A β-sheet whose face is made largely of threonine, glycine and alanine offers a partner little to grip. Its side chains are short, and a binder must cover them while accommodating the hydroxyl and backbone groups in between. This was the problem posed to a 93-residue helical minibinder by an MmpS family membrane protein from Flavobacterium. All structures and binding outcomes described here were computed, and none was measured.

The target sequence was: MKNPFVYLLIAFMALTSCSSDDDKGSTGSREIKYEITGNYSGAKIDVTYTENGGATTAEATKLPWTKTFTAAADTHGAGFSAGAGDAKPGEKITLSIYQGGKLKKSQEATATSDGMLIANVTTTF

The starting binder was: DLEEYIRRLEELLKQIEGNEEKQRQALELIEEIIAEAMMSEDTRPDARKVRKKYEEYLANPSIPALFELIQSAVRLVQIMIVFAQIRALLGIN

The predicted pose of the binder on its target:
Amino acid sequence: MKNPFVYLLIAFMALTSCSSDDDKGSTGSREIKYEITGNYSGAKIDVTYTENGGATTAEATKLPWTKTFTAAADTHGAGFSAGAGDAKPGEKITLSIYQGGKLKKSQEATATSDGMLIANVTTTF
Amino acid sequence: DLEEYIRRLEELLKQIEGNEEKQRQALELIEEIIAEAMMSEDTRPDARKVRKKYEEYLANPSIPALFELIQSAVRLVQIMIVFAQIRALLGIN
């Protein structure tokens, strides 16, 4: 004799086991974070980033530097740039974009022999 | 090529002090960059900011002001690159 209670539990667990994958949650999140990390030793990095249309400027006077914003419903892209002219040759920075706390994109840049440190990173969602 | 604008501006930045020809070349390049950035609604507001700084420089020229103007033009090109990359990834021009 098959137990109908067992079938009900299996069906109930299947219905309640609908998973929110981290990818699904990350992909659907409107929380964007820009981050700069690295060993840059100069006075400041000039930062320009998108934030629901247009661009905003900032100065990163120490690392790590971060900026978080909530993307509007019609915002589908995010990106930022970093520039400095006073880096020591060989110094490195990493630009990262996170969506919902998950890394979406990153880019490393290395200072040139002239002390130039320039990078851009972009993503869509 | 937007990255070529950055290389040209950084080269000129190192050569402007005591060199009127390089100063003129920097201004011509900045005008070109402003005009290109004005063609897109995504970068037009930032292009207007650089144009205002350019007009302020012409009204009161100095090497420190030219240095700041060149740096603001580099930032404008960087944001032009960011928007161009976003548009390319989304499949729009």
């Amino acid at each position: 004799m098959k137990n109908p209670f067992v079938y009900l539990l299996i069906a109930f667990m299947a219905l309640t086991s609908c998973s929110s994958d981290d990818d699904k949650g990350s992909t659907g999140s409107r929380e964007i974070k820009y981050e700069i990390t690295g060993n840059y030793s100069g006075a400041k990095i000039d930062v320009t980033y998108t934030e629901n249309g247009g661009a905003t400027t900032a100065e990163a006077t120490k690392l790590p530097w971060t900026k978080t914003f909530t993307a509007a419903a019609d915002t589908h892209g995010a990106g930022f740039s970093a520039g400095a002219g006073d880096a020591k040759p060989g110094e490195k920075i990493t630009l990262s974009i996170y969506q919902g706390g998950k890394l979406k994109k990153s880019q490393e840049a290395t200072a040139t022999s002239d002390g130039m440190l320039i990078a851009n990173v972009t993503t869509t969602f | 090529d937007l990255e070529e604008y950055i290389r040209r501006l950084e080269e000129l930045l190192k050569q402007i002090e005591g060199n009127e020809e390089k100063q003129r070349q920097a201004l011509e390049l900045i005008e070109e960059i402003i005009a290109e950035a004005m063609m897109s609604e995504d970068t037009r507001p930032d292009a207007r900011k650089v144009r205002k700084k350019y007009e302020e420089y012409l009204a009161n020229p100095s090497i420190p002001a030219l240095f700041e103007l060149i740096q603001s033009a580099v930032r404008l090109v960087q944001i032009m690159i960011v928007f161009a990359q976003i548009r390319a990834l989304l499949g729009i021009n």

This binder, the first incumbent or best design so far, laid helix 4 across the sheet. Its Arg75 formed a salt bridge with target Asp46, and its Gln85 a hydrogen bond with target Thr122. Binder Gln78, Ile79, Val82, Phe83, Ile86, Leu89 and Leu90 supplied a mostly nonpolar contact surface. Each mutant was made from the incumbent and judged against it.

In predicted binding, p.Leu90Arg was a step backward. Leucine had rested on target His76 and Thr124, and the mutant could not be placed reliably. A nonpolar contact at the end of the helix apparently helped to seat this particular design.

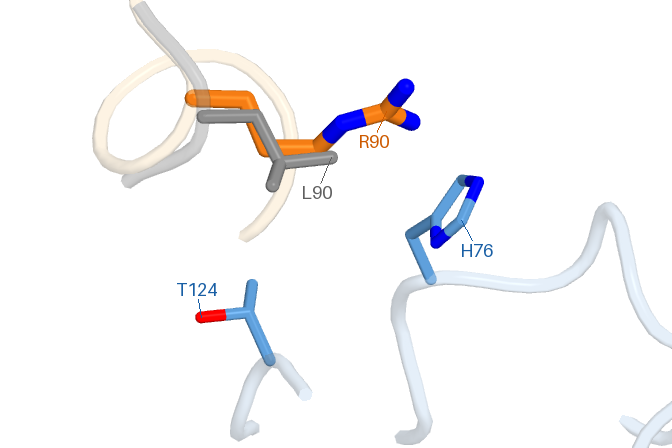
The p.Leu90Arg mutant is laid onto the earlier pose, with the old side chain gray, the new one orange, and target His76 and Thr124 blue. Each close-up shows one of several predicted models, with close polar atoms joined by dashes; the text counts only contacts that most of the models share.

With p.Phe83Met/p.Leu90Met in the sequence, expected affinity was lower. The phenyl ring had covered target Thr50 and Gly54, and the leucine target His76 and Thr124. Flexible methionines may have fitted less snugly, but their positions were uncertain and their effects inseparable.

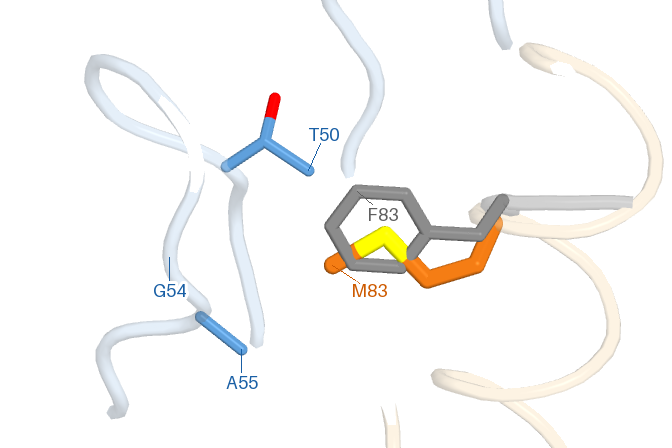
The p.Phe83Met mutation appears beside target Thr50, Gly54 and Ala55.

The computed change in binding for p.Gln78Trp was a large decrease. Glutamine had lain against target Ile118, and no dependable arrangement emerged with tryptophan. An indole in the middle of the contact face was plausibly too bulky.

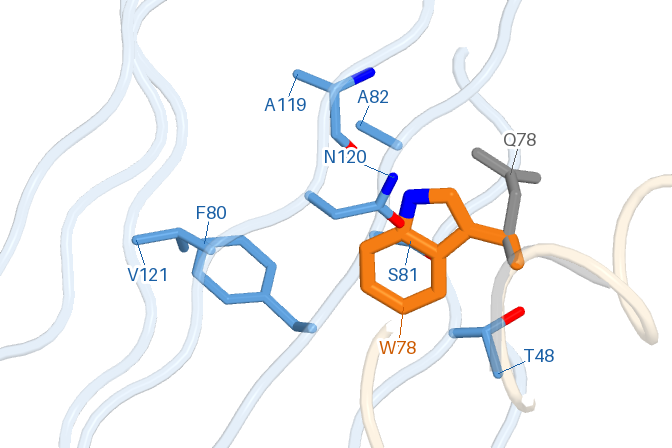
Overlaid on the earlier pose, p.Gln78Trp is shown with target Thr48, Phe80, Ser81 and Asn120.

Against the incumbent, p.Asp46Tyr was predicted to lose heavily. The binder's own Asp46, in helix 3, had only grazed target Ala55, and the mutant's placement was unresolved. So slight a contact did not explain the loss.

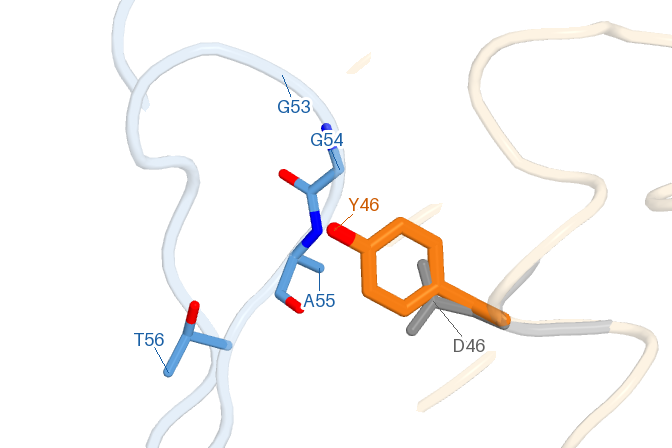
Binder p.Asp46Tyr is superposed on the earlier pose near target Gly54, Ala55 and Thr56.

The pair p.Phe83Ile/p.Leu90Lys made the modelled interaction weaker. It withdrew the ring from target Thr50 and Gly54 and put a charge where leucine had met target His76 and Thr124. No clear binding geometry resulted, and either mutation could have been responsible.

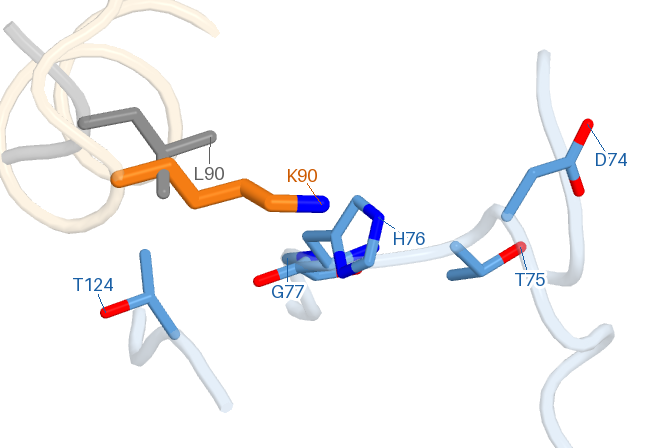
On the earlier pose, p.Leu90Lys is drawn with target His76, Gly77 and Thr124.

The outcome of p.Gln85Ile was a predicted loss of binding. Glutamine had both touched target Thr122 and hydrogen-bonded to it. Although the new contacts were uncertain, a hydrocarbon side chain cannot make that bond, which suggested that the amide mattered.

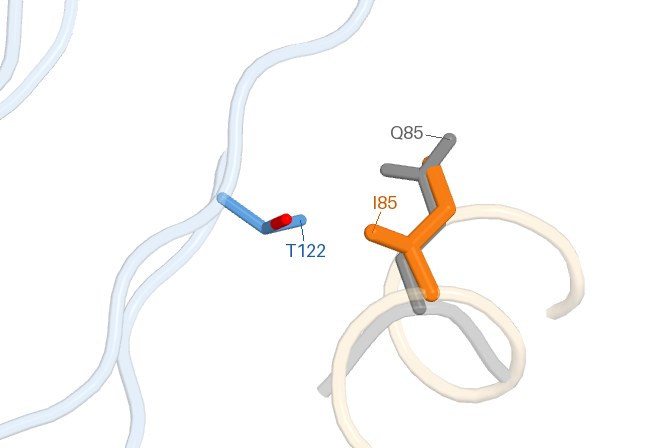
The p.Gln85Ile mutation is shown with target Thr122.

In terms of computed binding, p.Gln78Ile was a setback. Isoleucine might have seemed a natural partner for target Ile118, but the mutant found no convincing seat. Taken with the tryptophan result, this pointed to a preference for a slender, polar side chain.

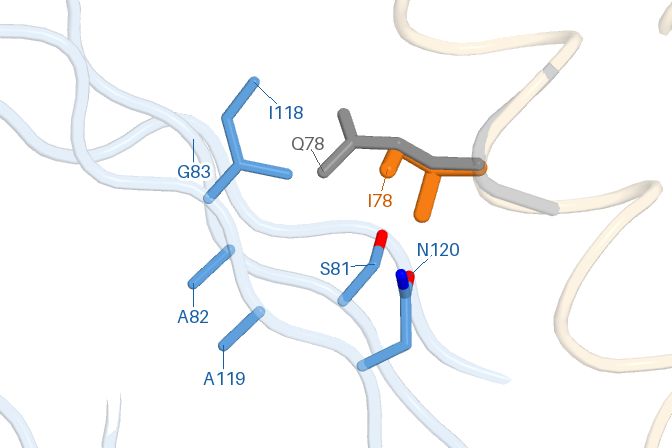
Laid onto the earlier pose, p.Gln78Ile appears with target Ser81, Ile118 and Asn120.

Once p.Gln71Arg/p.Ile86Leu was in the sequence, predicted affinity was far higher, and this mutant became the incumbent. Binder Gln71 had lacked a steady partner, whereas arginine formed a salt bridge with target Asp46, despite lying against the like-charged target Lys44. Leucine kept isoleucine's contacts with target Gly77, Ala78 and Thr122.

The binder also shifted, bringing helix 1 into play. Its Glu3 hydrogen-bonded to target Asn120, its Ile6 met target Ile118, and its Glu10 came near the negative charge of target Asp46, while its Val82 left target Asn120 and Thr122. The new salt bridge was an attractive explanation, but this mutant could not apportion the gain between its mutations.

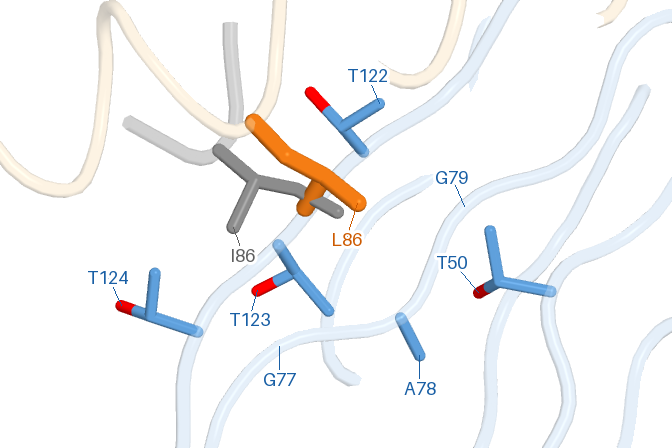
The p.Ile86Leu mutation is drawn among target Gly77, Ala78 and Thr122.

For p.Arg75Gly, the modelled change in binding was a steep decrease. Arginine had stretched over target Thr48 and Thr57 and paired with target Asp46. Glycine offered neither reach nor charge, which probably explained the loss, and the complex became poorly defined.

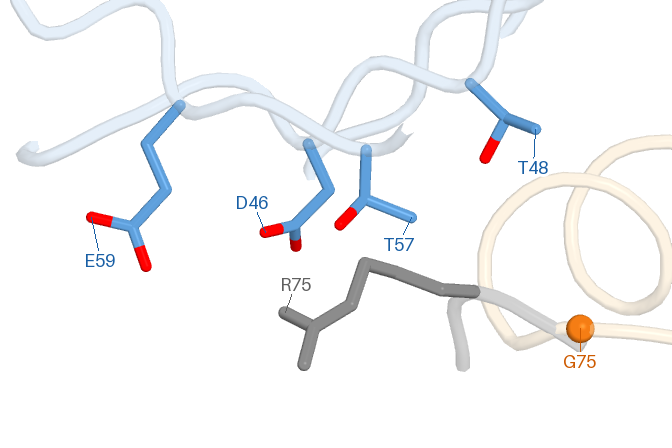
The p.Arg75Gly mutation appears with target Asp46, Thr48, Thr57 and Glu59.

Against the incumbent, p.Ile79Phe was a predicted tie and was not retained. The ring kept isoleucine's contacts with target Thr48 and Ala55 and extended to Thr56 and Thr57, but binder Gln78 lost its hydrogen bonding to target Ser81. These changes may have offset each other.

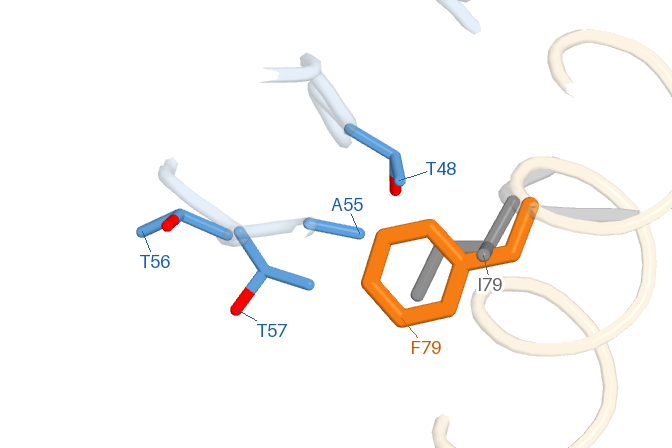
The p.Ile79Phe mutation is shown by target Thr48, Ala55, Thr56 and Thr57.

Relative to the incumbent, p.Arg71Val weakened the computed interaction. The salt bridge from this position to target Asp46 vanished, and the binder moved, setting its Val71 and Phe67 on target Gly85 and its Val74 on target Met116 and Ile118. Helix 1 lost its hold on target Asn120 and Ile118. Arginine thus appeared to support a register that the new nonpolar contacts could not match.

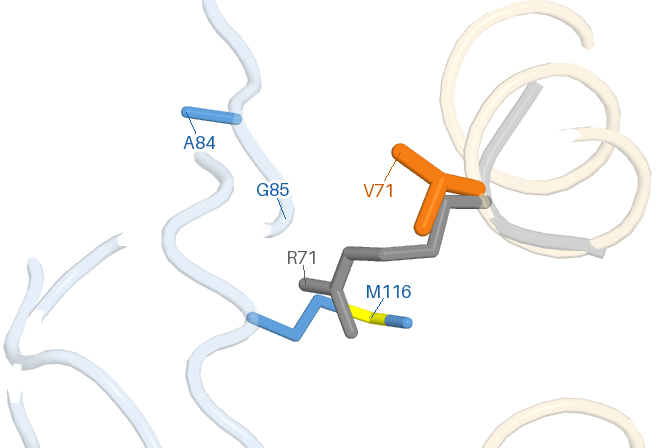
With the old binder laid onto the new pose, p.Arg71Val appears near target Ala84, Gly85 and Met116.

The outcome of p.Leu89Tyr was a large loss of expected binding. Leucine had sat on target Thr122 and Thr123. The longer, rigid phenol may not have fitted there, although the model was too uncertain to show it.

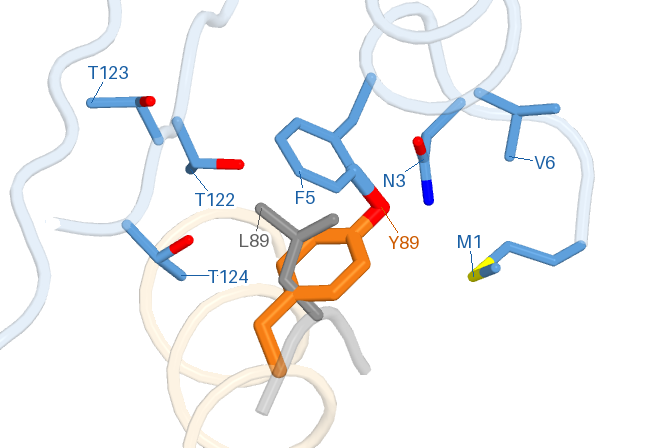
The p.Leu89Tyr mutation is drawn with target Thr122, Thr123 and Thr124.

In predicted binding, p.Ile79Gly was an improvement, and it was carried forward. Isoleucine had leaned on target Thr48 and Ala55, whereas glycine scarcely reached Thr48. That threonine, however, now hydrogen-bonded to the backbone of binder Arg75, and its own backbone engaged binder Gln78, which released target Ser81. Removing the side chain probably let helix and strand approach more closely. Since phenylalanine had tied, bulk here seemed tolerable but unproductive.

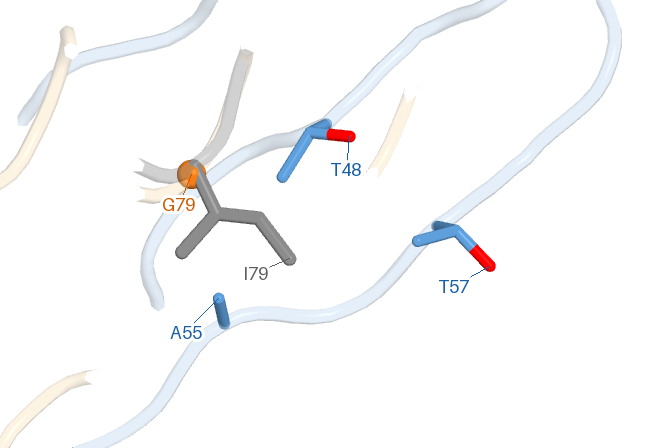
The p.Ile79Gly mutation appears opposite target Thr48, Ala55 and Thr57.

With p.Leu86Tyr/p.Leu89Met in place, computed affinity was far lower. Binder Leu86 had covered target Gly77, Ala78 and Thr122, and binder Leu89 the target threonines from 122 to 124. The mutant gave no trustworthy geometry. Crowding by tyrosine was plausible, but methionine could not be excluded as a cause.

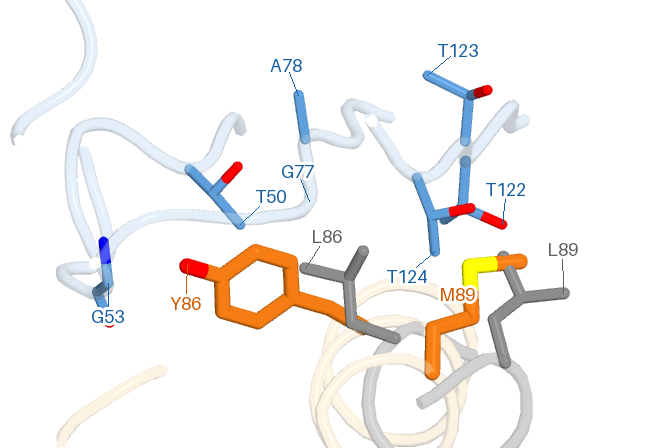
The pair p.Leu86Tyr/p.Leu89Met is shown with target Gly77, Ala78, Thr122, Thr123 and Thr124.

The predicted change in binding for p.Glu10Tyr was an increase, making this mutant the incumbent. Glutamate in helix 1 had touched target Met116 while holding its charge near target Asp46. Tyrosine kept the former contact and hydrogen-bonded to the aspartate. It also lay over target Gly83, Ala84 and Gly85, bonding to the backbone of Gly83 and Ala84. In helix 4, Arg71 gained a bond to the backbone of target Lys44, Val74 met target Asp46, and Gln78 met target Val47. Relief of repulsion and the fit of a ring over small residues probably both contributed.

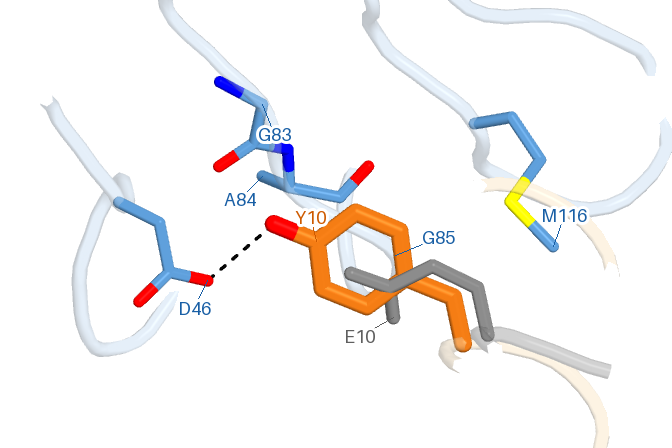
The p.Glu10Tyr mutation is drawn with target Asp46, Gly83, Ala84, Gly85 and Met116.

Against this incumbent, p.Arg75Lys tied in modelled binding, and arginine stayed. Lysine preserved the salt bridges to target Asp46 and Glu59 and the backbone bond to target Thr48, while binder Arg71 also paired with target Glu59. Either long cation apparently sufficed.

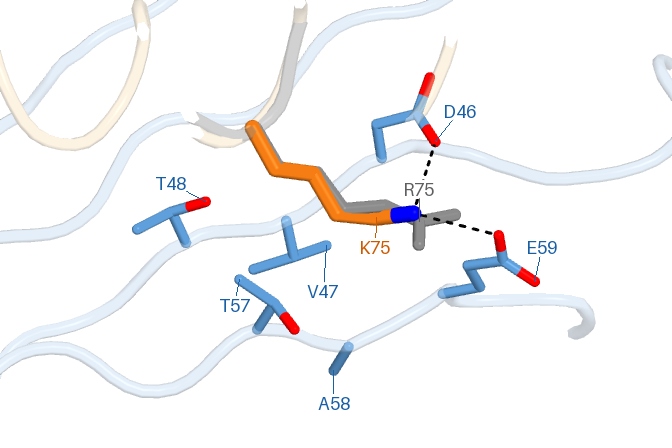
The p.Arg75Lys mutation appears among target Asp46, Thr48, Thr57 and Glu59.

The mutation p.Ala35Glu made the predicted interaction neither stronger nor weaker and was set aside. This position in helix 2 had no lasting contact with the target as either residue.

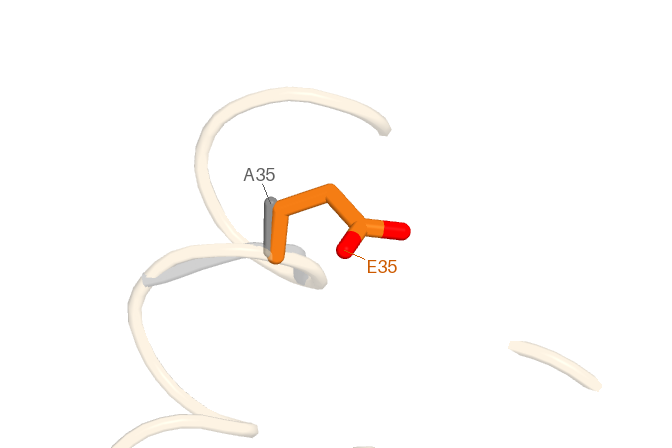
The p.Ala35Glu mutation is shown with no target residue near enough to draw.

The outcome of p.Glu11Lys/p.Asn93Gln was no real change in expected binding, and neither mutation was kept. Lysine removed a like-charge approach between helix 1 and target Asp114, but only brushed that residue and target Met116, so the repulsion may have been minor. The binder's terminal residue 93 had no steady partner before or after.

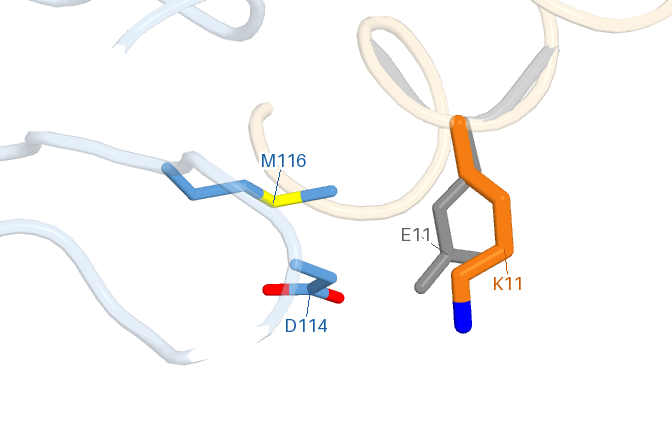
The p.Glu11Lys mutation is drawn near target Asp114 and Met116.

In computed binding, p.Leu90Arg on this incumbent was neither a gain nor a loss, and leucine remained. Arginine gave up the contacts with target His76 and Thr124 and made no steady replacements. The same mutation had set back the starting binder, so interactions acquired elsewhere had perhaps made this end of the helix less important.

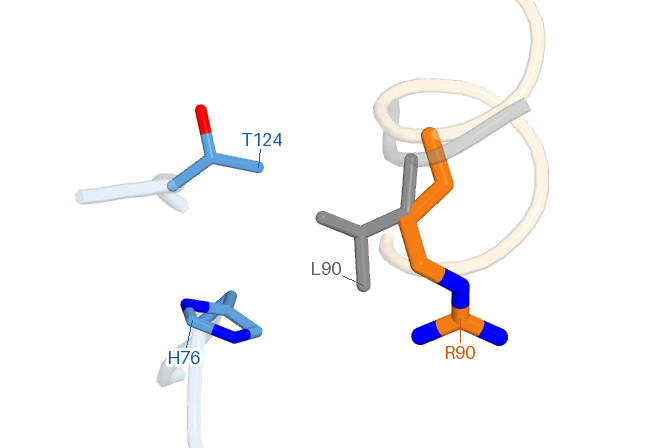
The p.Leu90Arg mutation appears with target His76 and Thr124.

The best design overall carried p.Glu10Tyr/p.Gln71Arg/p.Ile79Gly/p.Ile86Leu and was predicted to bind far better than the start, through a confidently modelled interface. Its sequence was: DLEEYIRRLYELLKQIEGNEEKQRQALELIEEIIAEAMMSEDTRPDARKVRKKYEEYLANPSIPALFELIRSAVRLVQGMIVFAQLRALLGIN

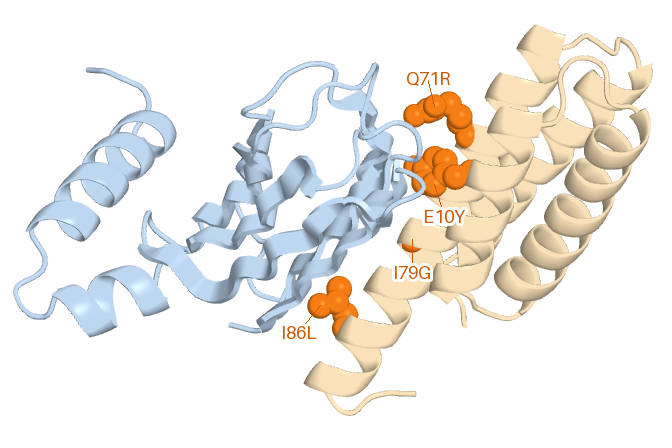
The whole final complex shows the target in pale blue, the binder in pale orange, and the side chains that differ from the start as orange spheres.

The predictions favored a helix lying close to the sheet, supported by a second helix, with polar groups gathered around target Asp46. That aspartate was best served by binder Arg71, arginine or lysine at 75, and tyrosine in place of an acid at 10. Beside target Thr48, the preference was for glutamine at binder position 78 and glycine at 79. Farther along, binder Val82, Phe83, Leu86 and Leu89 covered the sheet's small residues, while binder Gln85 supplied an amide for target Thr122. Leucine at binder position 90 mattered at the start but was replaceable in the final design.

The changes to avoid, by these predictions, were removal of the positive side chains at binder positions 71 and 75, hydrophobic replacements for the glutamines at 78 and 85, and tyrosine at 46 or 89. Tyrosine at 86 and loss of the ring at 83 were also suspect, though each was seen only alongside another mutation.